# Mutating a nanobody against a DUF1659 protein

The target is a DUF1659 domain-containing protein from Eubacteriaceae.

Target sequence: MAVTKKLTGQTLRMRNIKDLDDGGTKTVNRDVSKILTAATPEQIFNLANVYDGLTEIAMESAYIVTTEQLVSA

Starting nanobody, numbered sequentially along the chain: QVQLVESGGGLVQPGGSLRLSCVASGFTSSSDPIIVMGWFRQAPGKEREGLSLIQWEGPPETSYSDSVKGRFTISRDNAKNTVYLQMNSLKPEDTAVYYCVAVVDSSDGLNPYWGQGTQVTVSS

Co-folded model of the target and the binder:
Amino acid sequence: MAVTKKLTGQTLRMRNIKDLDDGGTKTVNRDVSKILTAATPEQIFNLANVYDGLTEIAMESAYIVTTEQLVSA
Amino acid sequence: QVQLVESGGGLVQPGGSLRLSCVASGFTSSSDPIIVMGWFRQAPGKEREGLSLIQWEGPPETSYSDSVKGRFTISRDNAKNTVYLQMNSLKPEDTAVYYCVAVVDSSDGLNPYWGQGTQVTVSS
């Protein structure tokens, strides 16, 4: 019995590092959910670039968070 | 195709207010959802800069640039496919062409669409 994975959902997670007034830092995540599964990583990164245009603090990293269904033949 | 039409620009005195609107058309089926809408601006001789974005689904999570936080407020009306930007306490440095943006998740990919822009002039 073969078990495969089927992509059913994608979320863009953008990580920013925010400087706190007391000299510390905080990691802040921003998620955009419900991205169609046909979207490529390059296309999803274009969305991250739109959000990155909002802030003088550069986005540290961007992630695709996926939801996959386990499927048996 | 997707079209964005901005309105509400004009001439205003420093300290004044304007409210911009952007109506999106040419999509809105379950196969072409809007993911986010928002506003950018470009002053003469400067790079286009982001001002605010609002998530289109679920709770209306908003994001603002530091340059406008506290003075500008983004809002949405999903039934009209319209995003708004309330601009208060306007300054001469807010003079720019203001562009609406929408990111749509379509079969052709996840594409940003831009309006033609509306001029905002804050004269001292």

All structures and binding outcomes here are computed predictions, untested by experiment.

## Design 1: P33R

The binder's Pro33, in CDR1, has no assignable contacts because the starting nanobody lacks a reliable pose. Where does P33R stand relative to the start in binding the target?

Prediction: Ahead of it. Arg33 hydrogen-bonds to the backbone of target Lys34. Unlike proline, arginine can donate hydrogen bonds, which may help anchor the loop. This design becomes the current lead.

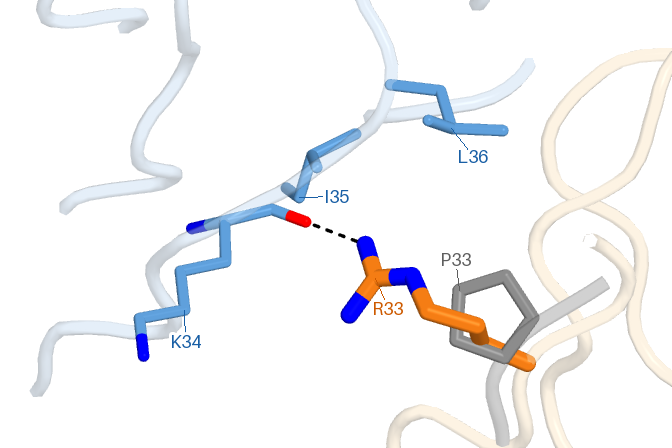
P33R near target Lys34, Ile35 and Leu36, with the old side chain gray, the new one orange and target residues blue. Here and below, any dashes link polar atoms that lie close in one sampled model; only those that persist from model to model count as bonds in the text.

## Design 2: L110P and P112L

In CDR3, Leu110 rests against target Ile35, Gln43, Ile44 and Leu47, and its backbone hydrogen-bonds to Gln43. Binder Pro112 has no lasting contact. Do L110P and P112L enhance binding?

Prediction: No, they reduce it, and the binder cannot be placed reliably. Proline at 110 would remove both leucine's reach and its backbone NH, though losing Pro112 could also reshape the loop. Neither mutation is kept.

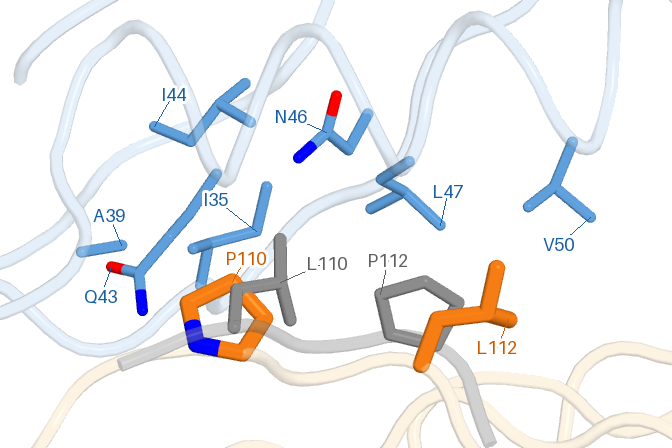
L110P and P112L, with target residues including Ile35, Gln43, Ile44 and Leu47.

## Design 3: E57M and G109R

Glu57 in CDR2 has no consistent partner, while Gly109 in CDR3 grazes target Ala39 and Gln43. Is E57M with G109R favourable or unfavourable for binding?

Prediction: Unfavourable. No dependable pose emerges, so contacts cannot explain the loss. Arginine may be too bulky for glycine's place, but E57M could also contribute. The current lead stands.

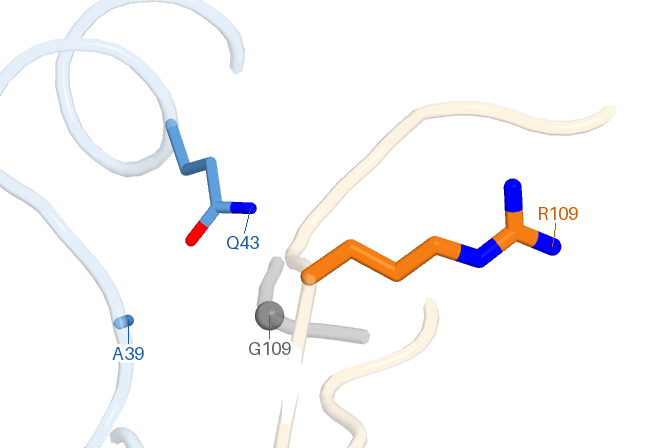
G109R beside target Ala39 and Gln43.

## Design 4: V103A and G109L

CDR3's Val103 lies against Leu47 and Val50 on a target helix, and binder Gly109 skims target Ala39 and Gln43. Is the V103A, G109L variant expected to keep, gain or lose binding?

Prediction: Likely to lose binding. Its placement is uncertain. Alanine would cover less of the helix, and leucine might crowd the loop. Both mutations are dropped.

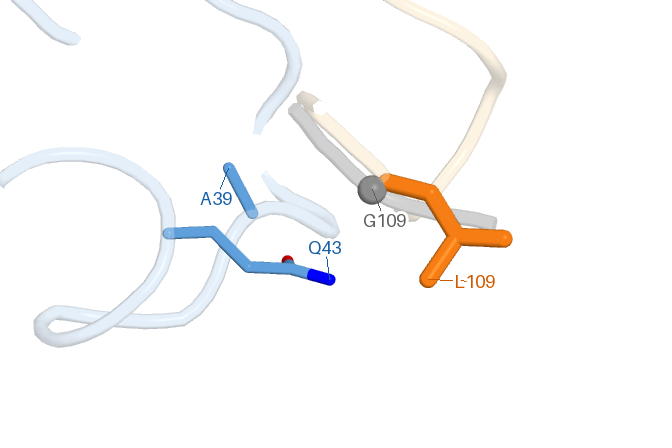
G109L near target Ala39 and Gln43, with the variant laid onto the earlier design's pose.

## Design 5: E61D and V101L

Glu61 in CDR2 makes no persistent contact, and Val101 in CDR3 just reaches target Val50. Are E61D and V101L likely to make the binder stickier?

Prediction: Yes, likely much stickier. Asp61 forms a salt bridge with target Arg30, while Leu101 still only brushes Val50. Binder Gln55 and Ser63 also settle against target Val32 and Tyr51, respectively. The shorter acid may position its charge better, although the two mutations' effects cannot be separated. Both join P33R in the current lead.

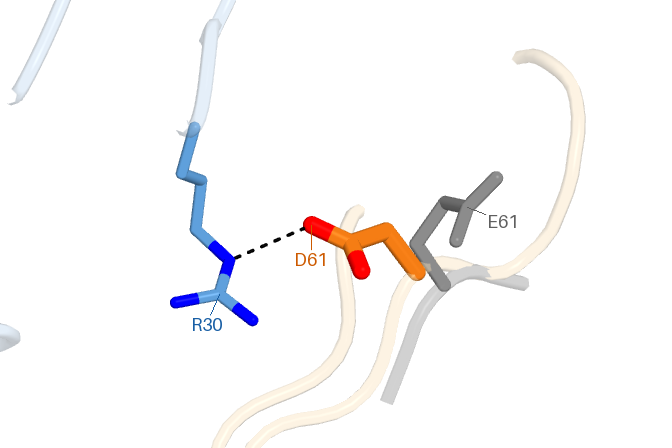
E61D beside target Arg30.

## Design 6: L53F and L110T

Leu53 in CDR2 nestles against target Val50, Tyr51 and Leu54. Binder Leu110 contacts target Gln43, Ile44 and Leu47, with a backbone hydrogen bond to Gln43. What do L53F and L110T do to binding?

Prediction: They impair it greatly, leaving no credible pose. The smaller, polar threonine probably suits the hydrophobic helix face poorly, and phenylalanine may fit less well than leucine. Neither is retained.

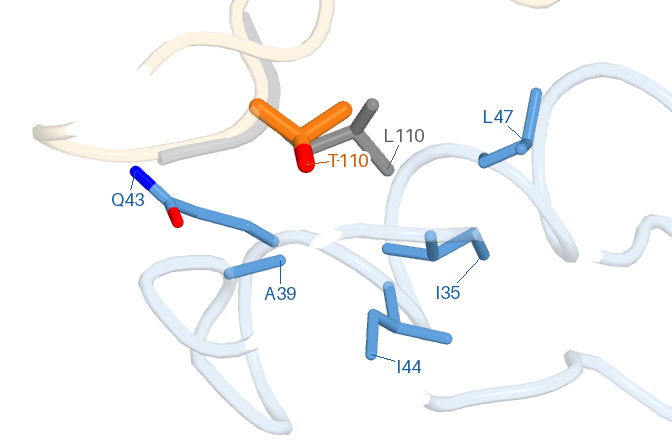
L110T, overlaid on the earlier design's pose, near target Ile35, Gln43, Ile44 and Leu47.

## Design 7: R33Y and G109D

Binder Arg33 hydrogen-bonds to the backbone of target Lys34, and binder Gly109 lightly touches target Ala38, Ala39 and Gln43. Where does the R33Y, G109D variant stand relative to the current lead?

Prediction: Far behind, so it is set aside. Tyr33 keeps the hydrogen bond and adds packing with target Leu36, Asp109 hydrogen-bonds to Gln43, and binder Glu57 meets Lys34. However, binder Leu110 loses its backbone bond to Gln43, and binder Ser63 leaves target Tyr51. The new contacts may come at the expense of more valuable ones.

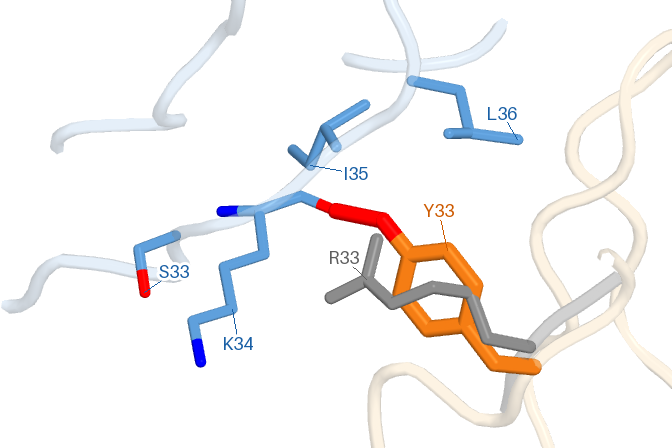
R33Y with target Ser33, Lys34, Ile35 and Leu36.

## Design 8: L53Y and G109Q

Binder Leu53 sits against target Val50, Tyr51 and Leu54, while binder Gly109 skirts target Ala38, Ala39 and Gln43. Do L53Y and G109Q enhance binding?

Prediction: No, they reduce it sharply, and the pose becomes unreliable. Tyrosine may force a hydroxyl into a largely nonpolar patch, or the loop may need glycine's small size and flexibility. The current lead is unchanged.

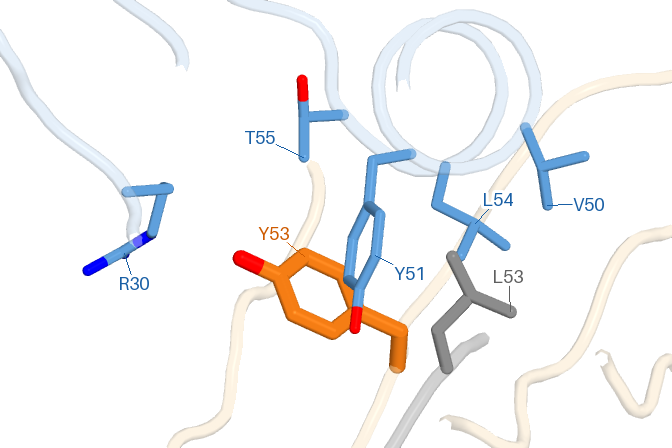
L53Y among target Arg30, Val50, Tyr51, Leu54 and Thr55.

## Design 9: V103F and D105M

In CDR3, Val103 contacts target Leu47, while Asp105 lies against target Ile35 and Leu36 and hydrogen-bonds to the latter's backbone. Is V103F with D105M favourable or unfavourable for binding?

Prediction: Favourable. Phe103 spans target Asn46, Leu47 and Val50. Met105 gives up the hydrogen bond but extends its packing to target Ala38 and Ala39. Binder Val36 gains contact with Leu47, and binder Glu57 forms a salt bridge with target Lys34. Broader coverage of nonpolar surface plausibly explains the gain. Both mutations enter the current lead.

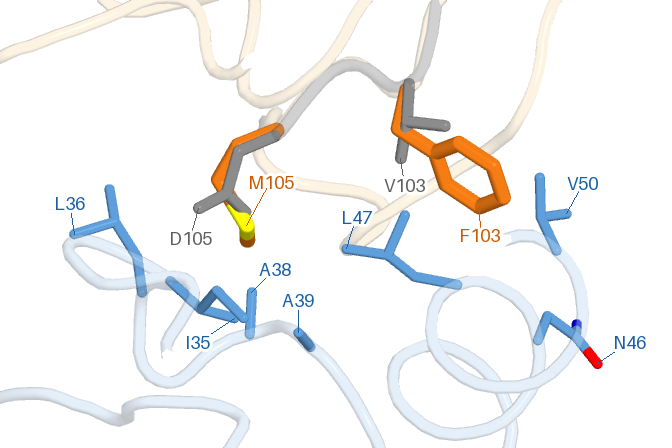
D105M and V103F with target Ile35, Leu36, Ala38, Ala39, Asn46, Leu47 and Val50.

## Design 10: T62M and N111Y

The backbone of CDR2's Thr62 hydrogen-bonds to target Arg30, and CDR3's Asn111 grazes target Gln43. Is the T62M, N111Y variant expected to keep, gain or lose binding?

Prediction: Likely to keep it. Met62 and Tyr111 only brush those respective partners. Gains and losses elsewhere seem to cancel: for example, binder Arg33 recovers a bond to target Lys34 that the current lead lacks, while binder Asp108 loses its backbone bond to Gln43. Neither mutation is adopted.

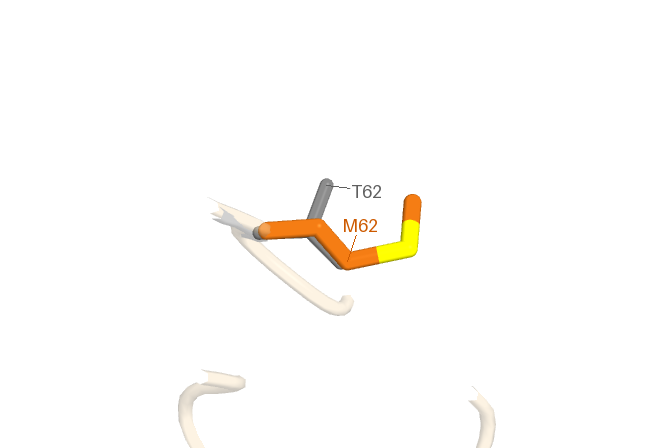
T62M, with no target residue close enough to be drawn.

## Design 11: F103M

Binder Phe103 covers Asn46, Leu47 and Val50 on the target helix. Is F103M likely to make the binder stickier?

Prediction: No, likely less sticky. Met103 retains only Leu47, and closer packing of binder Leu101 on target Val50 does not compensate. This single mutation suggests that the broad ring offers something a flexible hydrophobic chain cannot. Phe103 stays.

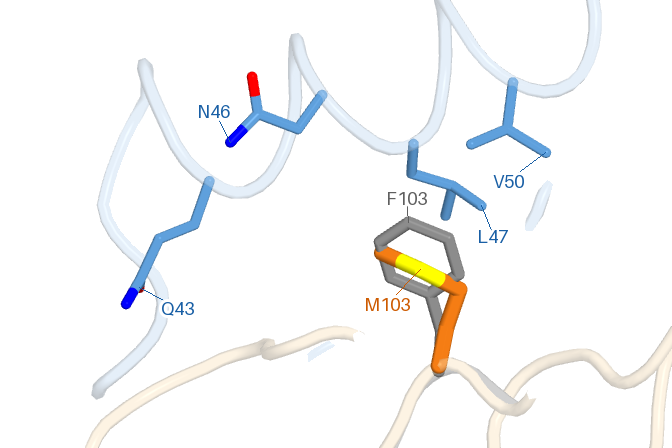
F103M beside target Gln43, Asn46, Leu47 and Val50.

## Design 12: L53F and L101I

Binder Leu53 contacts target Val50, Tyr51 and Leu54, and binder Leu101 skims Val50. What do L53F and L101I do to binding?

Prediction: They impair it. Phe53 keeps the same partners, but Ile101 has no stable contact. The salt bridges to target Arg30 and Lys34 disappear, as does binder Met105's contact with target Ile35. The altered shapes may shift the binder enough to disturb distant interactions. Both leucines remain.

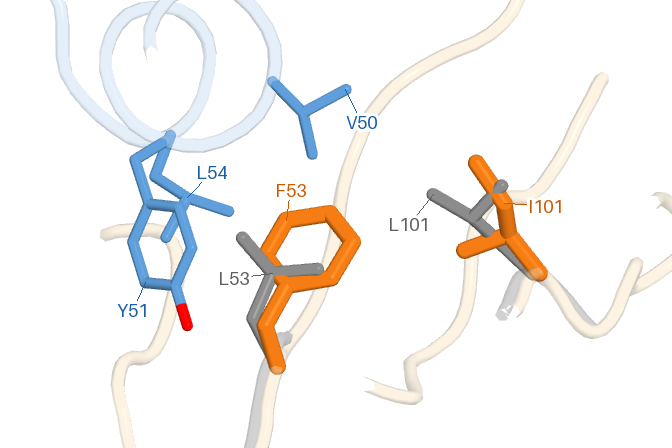
L53F and L101I with target Val50, Tyr51 and Leu54.

## Design 13: Q55R and G109M

CDR2's Gln55 hydrogen-bonds to the backbone of target Asp31 and rests on Val32 in the same strand. Binder Gly109 just reaches target Ala38, Ala39 and Gln43. Where does the Q55R, G109M variant stand against the current lead?

Prediction: Far behind. Arg55 keeps the hydrogen bond but loses Val32, and Met109 merely grazes Gln43. Although binder Leu101 gains packing, other CDR3 contacts with target Ala38, Gln43 and Leu47 are lost, suggesting that bulk at 109 displaces the loop. Neither mutation is kept.

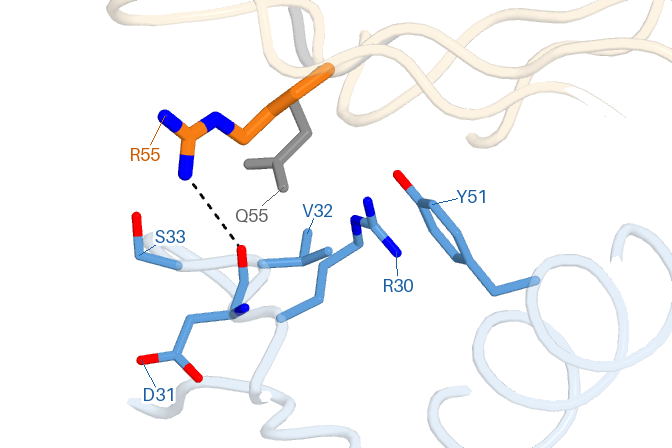
Q55R near target Arg30, Asp31, Val32, Ser33 and Tyr51.

## Design 14: F103L and M105R

Binder Phe103 lies across target Asn46, Leu47 and Val50, and binder Met105 across target Ile35, Leu36, Ala38 and Ala39. Do F103L and M105R enhance binding?

Prediction: No, they reduce it greatly, and no trustworthy pose remains. Leucine probably covers less of the helix, while arginine would bring charge to a nonpolar patch. The current lead stands.

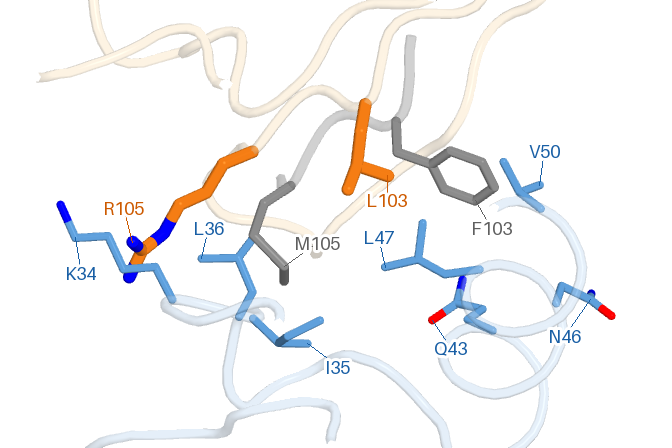
M105R and F103L, with target residues including Ile35, Leu36, Leu47 and Val50.

## Design 15: F103I and N111S

Binder Phe103 contacts target Asn46, Leu47 and Val50, while binder Asn111 brushes target Gln43. Is F103I with N111S favourable or unfavourable for binding?

Prediction: Unfavourable. Ile103 reaches only Leu47, and Ser111 has no regular partner. Binder Arg33 and Leu110 gain contacts, but binder Val36 leaves Leu47 and the salt bridge to target Lys34 breaks. As with F103M, losing the ring is a likely cause. Both mutations are dropped.

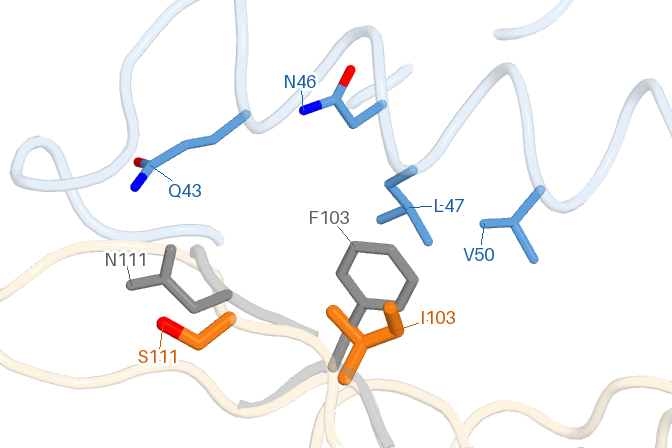
F103I and N111S with target Gln43, Asn46, Leu47 and Val50.

## Design 16: V36F

CDR1's Val36 sits against target Leu47 and Tyr51. Is V36F expected to keep, gain or lose binding?

Prediction: Likely to lose a great deal. Phe36 keeps both partners and adds target Val32, while binder Asn111 gains a hydrogen bond to target Gln43. However, binder Gln55 loses target Asp31 and Val32, and binder Glu57 loses its salt bridge. The ring probably wedges CDR2 away from the target strand. Val36 stays.

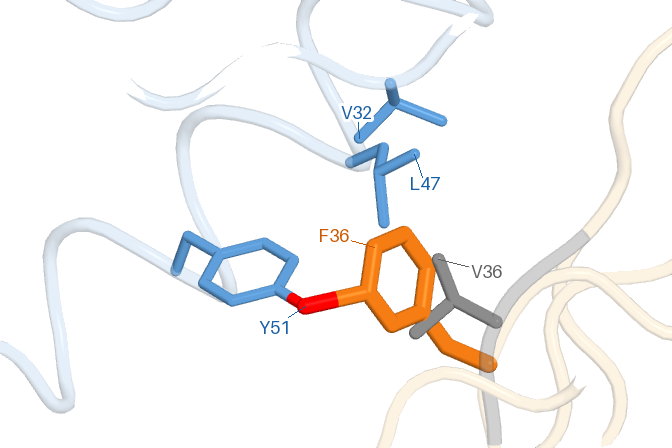
V36F among target Val32, Leu47 and Tyr51.

## What this target wants from a binder

Design 9 is the best overall, with far better predicted binding than the start and a confidently modelled interface. It carries P33R, E61D, V101L, V103F and D105M.

Final sequence: QVQLVESGGGLVQPGGSLRLSCVASGFTSSSDRIIVMGWFRQAPGKEREGLSLIQWEGPPDTSYSDSVKGRFTISRDNAKNTVYLQMNSLKPEDTAVYYCLAFVMSSDGLNPYWGQGTQVTVSS

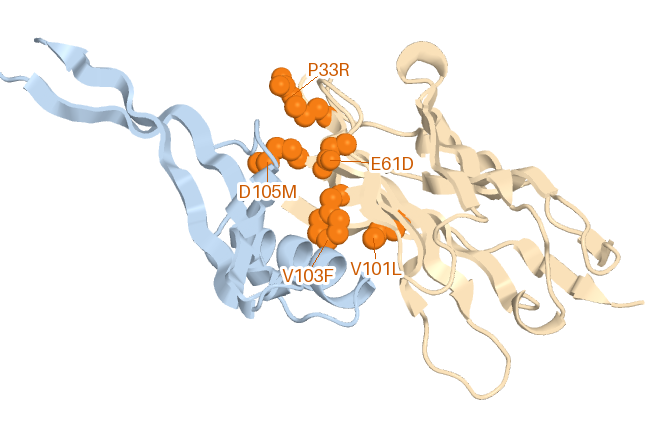
The whole final complex, with the target pale blue, the binder pale orange and side chains that differ from the start as orange spheres.

The predictions favour closely fitted hydrophobic coverage of target Ile44, Leu47, Val50, Tyr51 and Leu54, supplied by binder Val36, Phe40, Leu53, Phe103 and Leu110. Size matters by position: single mutations support a compact side chain at 36 and an aromatic ring at 103. Paired mutations point to leucine at 53 and 110, and to a long nonpolar side chain at 105 against the target loop around Leu36.

Around this core, the models favour acidic binder residues at 57 and 61, facing target Lys34 and Arg30. They also retain binder Gln55 against the target strand, and backbone hydrogen bonds from binder Asp108 and Leu110 to target Gln43. Binder Arg33 helps early, although its hydrogen bond is not a steady feature of the final interface.

The predictions argue against bulk at binder position 36, losing the ring at 103, aromatics at 53, arginine at 55 or 105, and replacing Gly109 or Leu110. Only the first two are isolated by single mutations, so the others are less certain. Added contacts tend to be favoured only when the surrounding packing and polar bonds survive.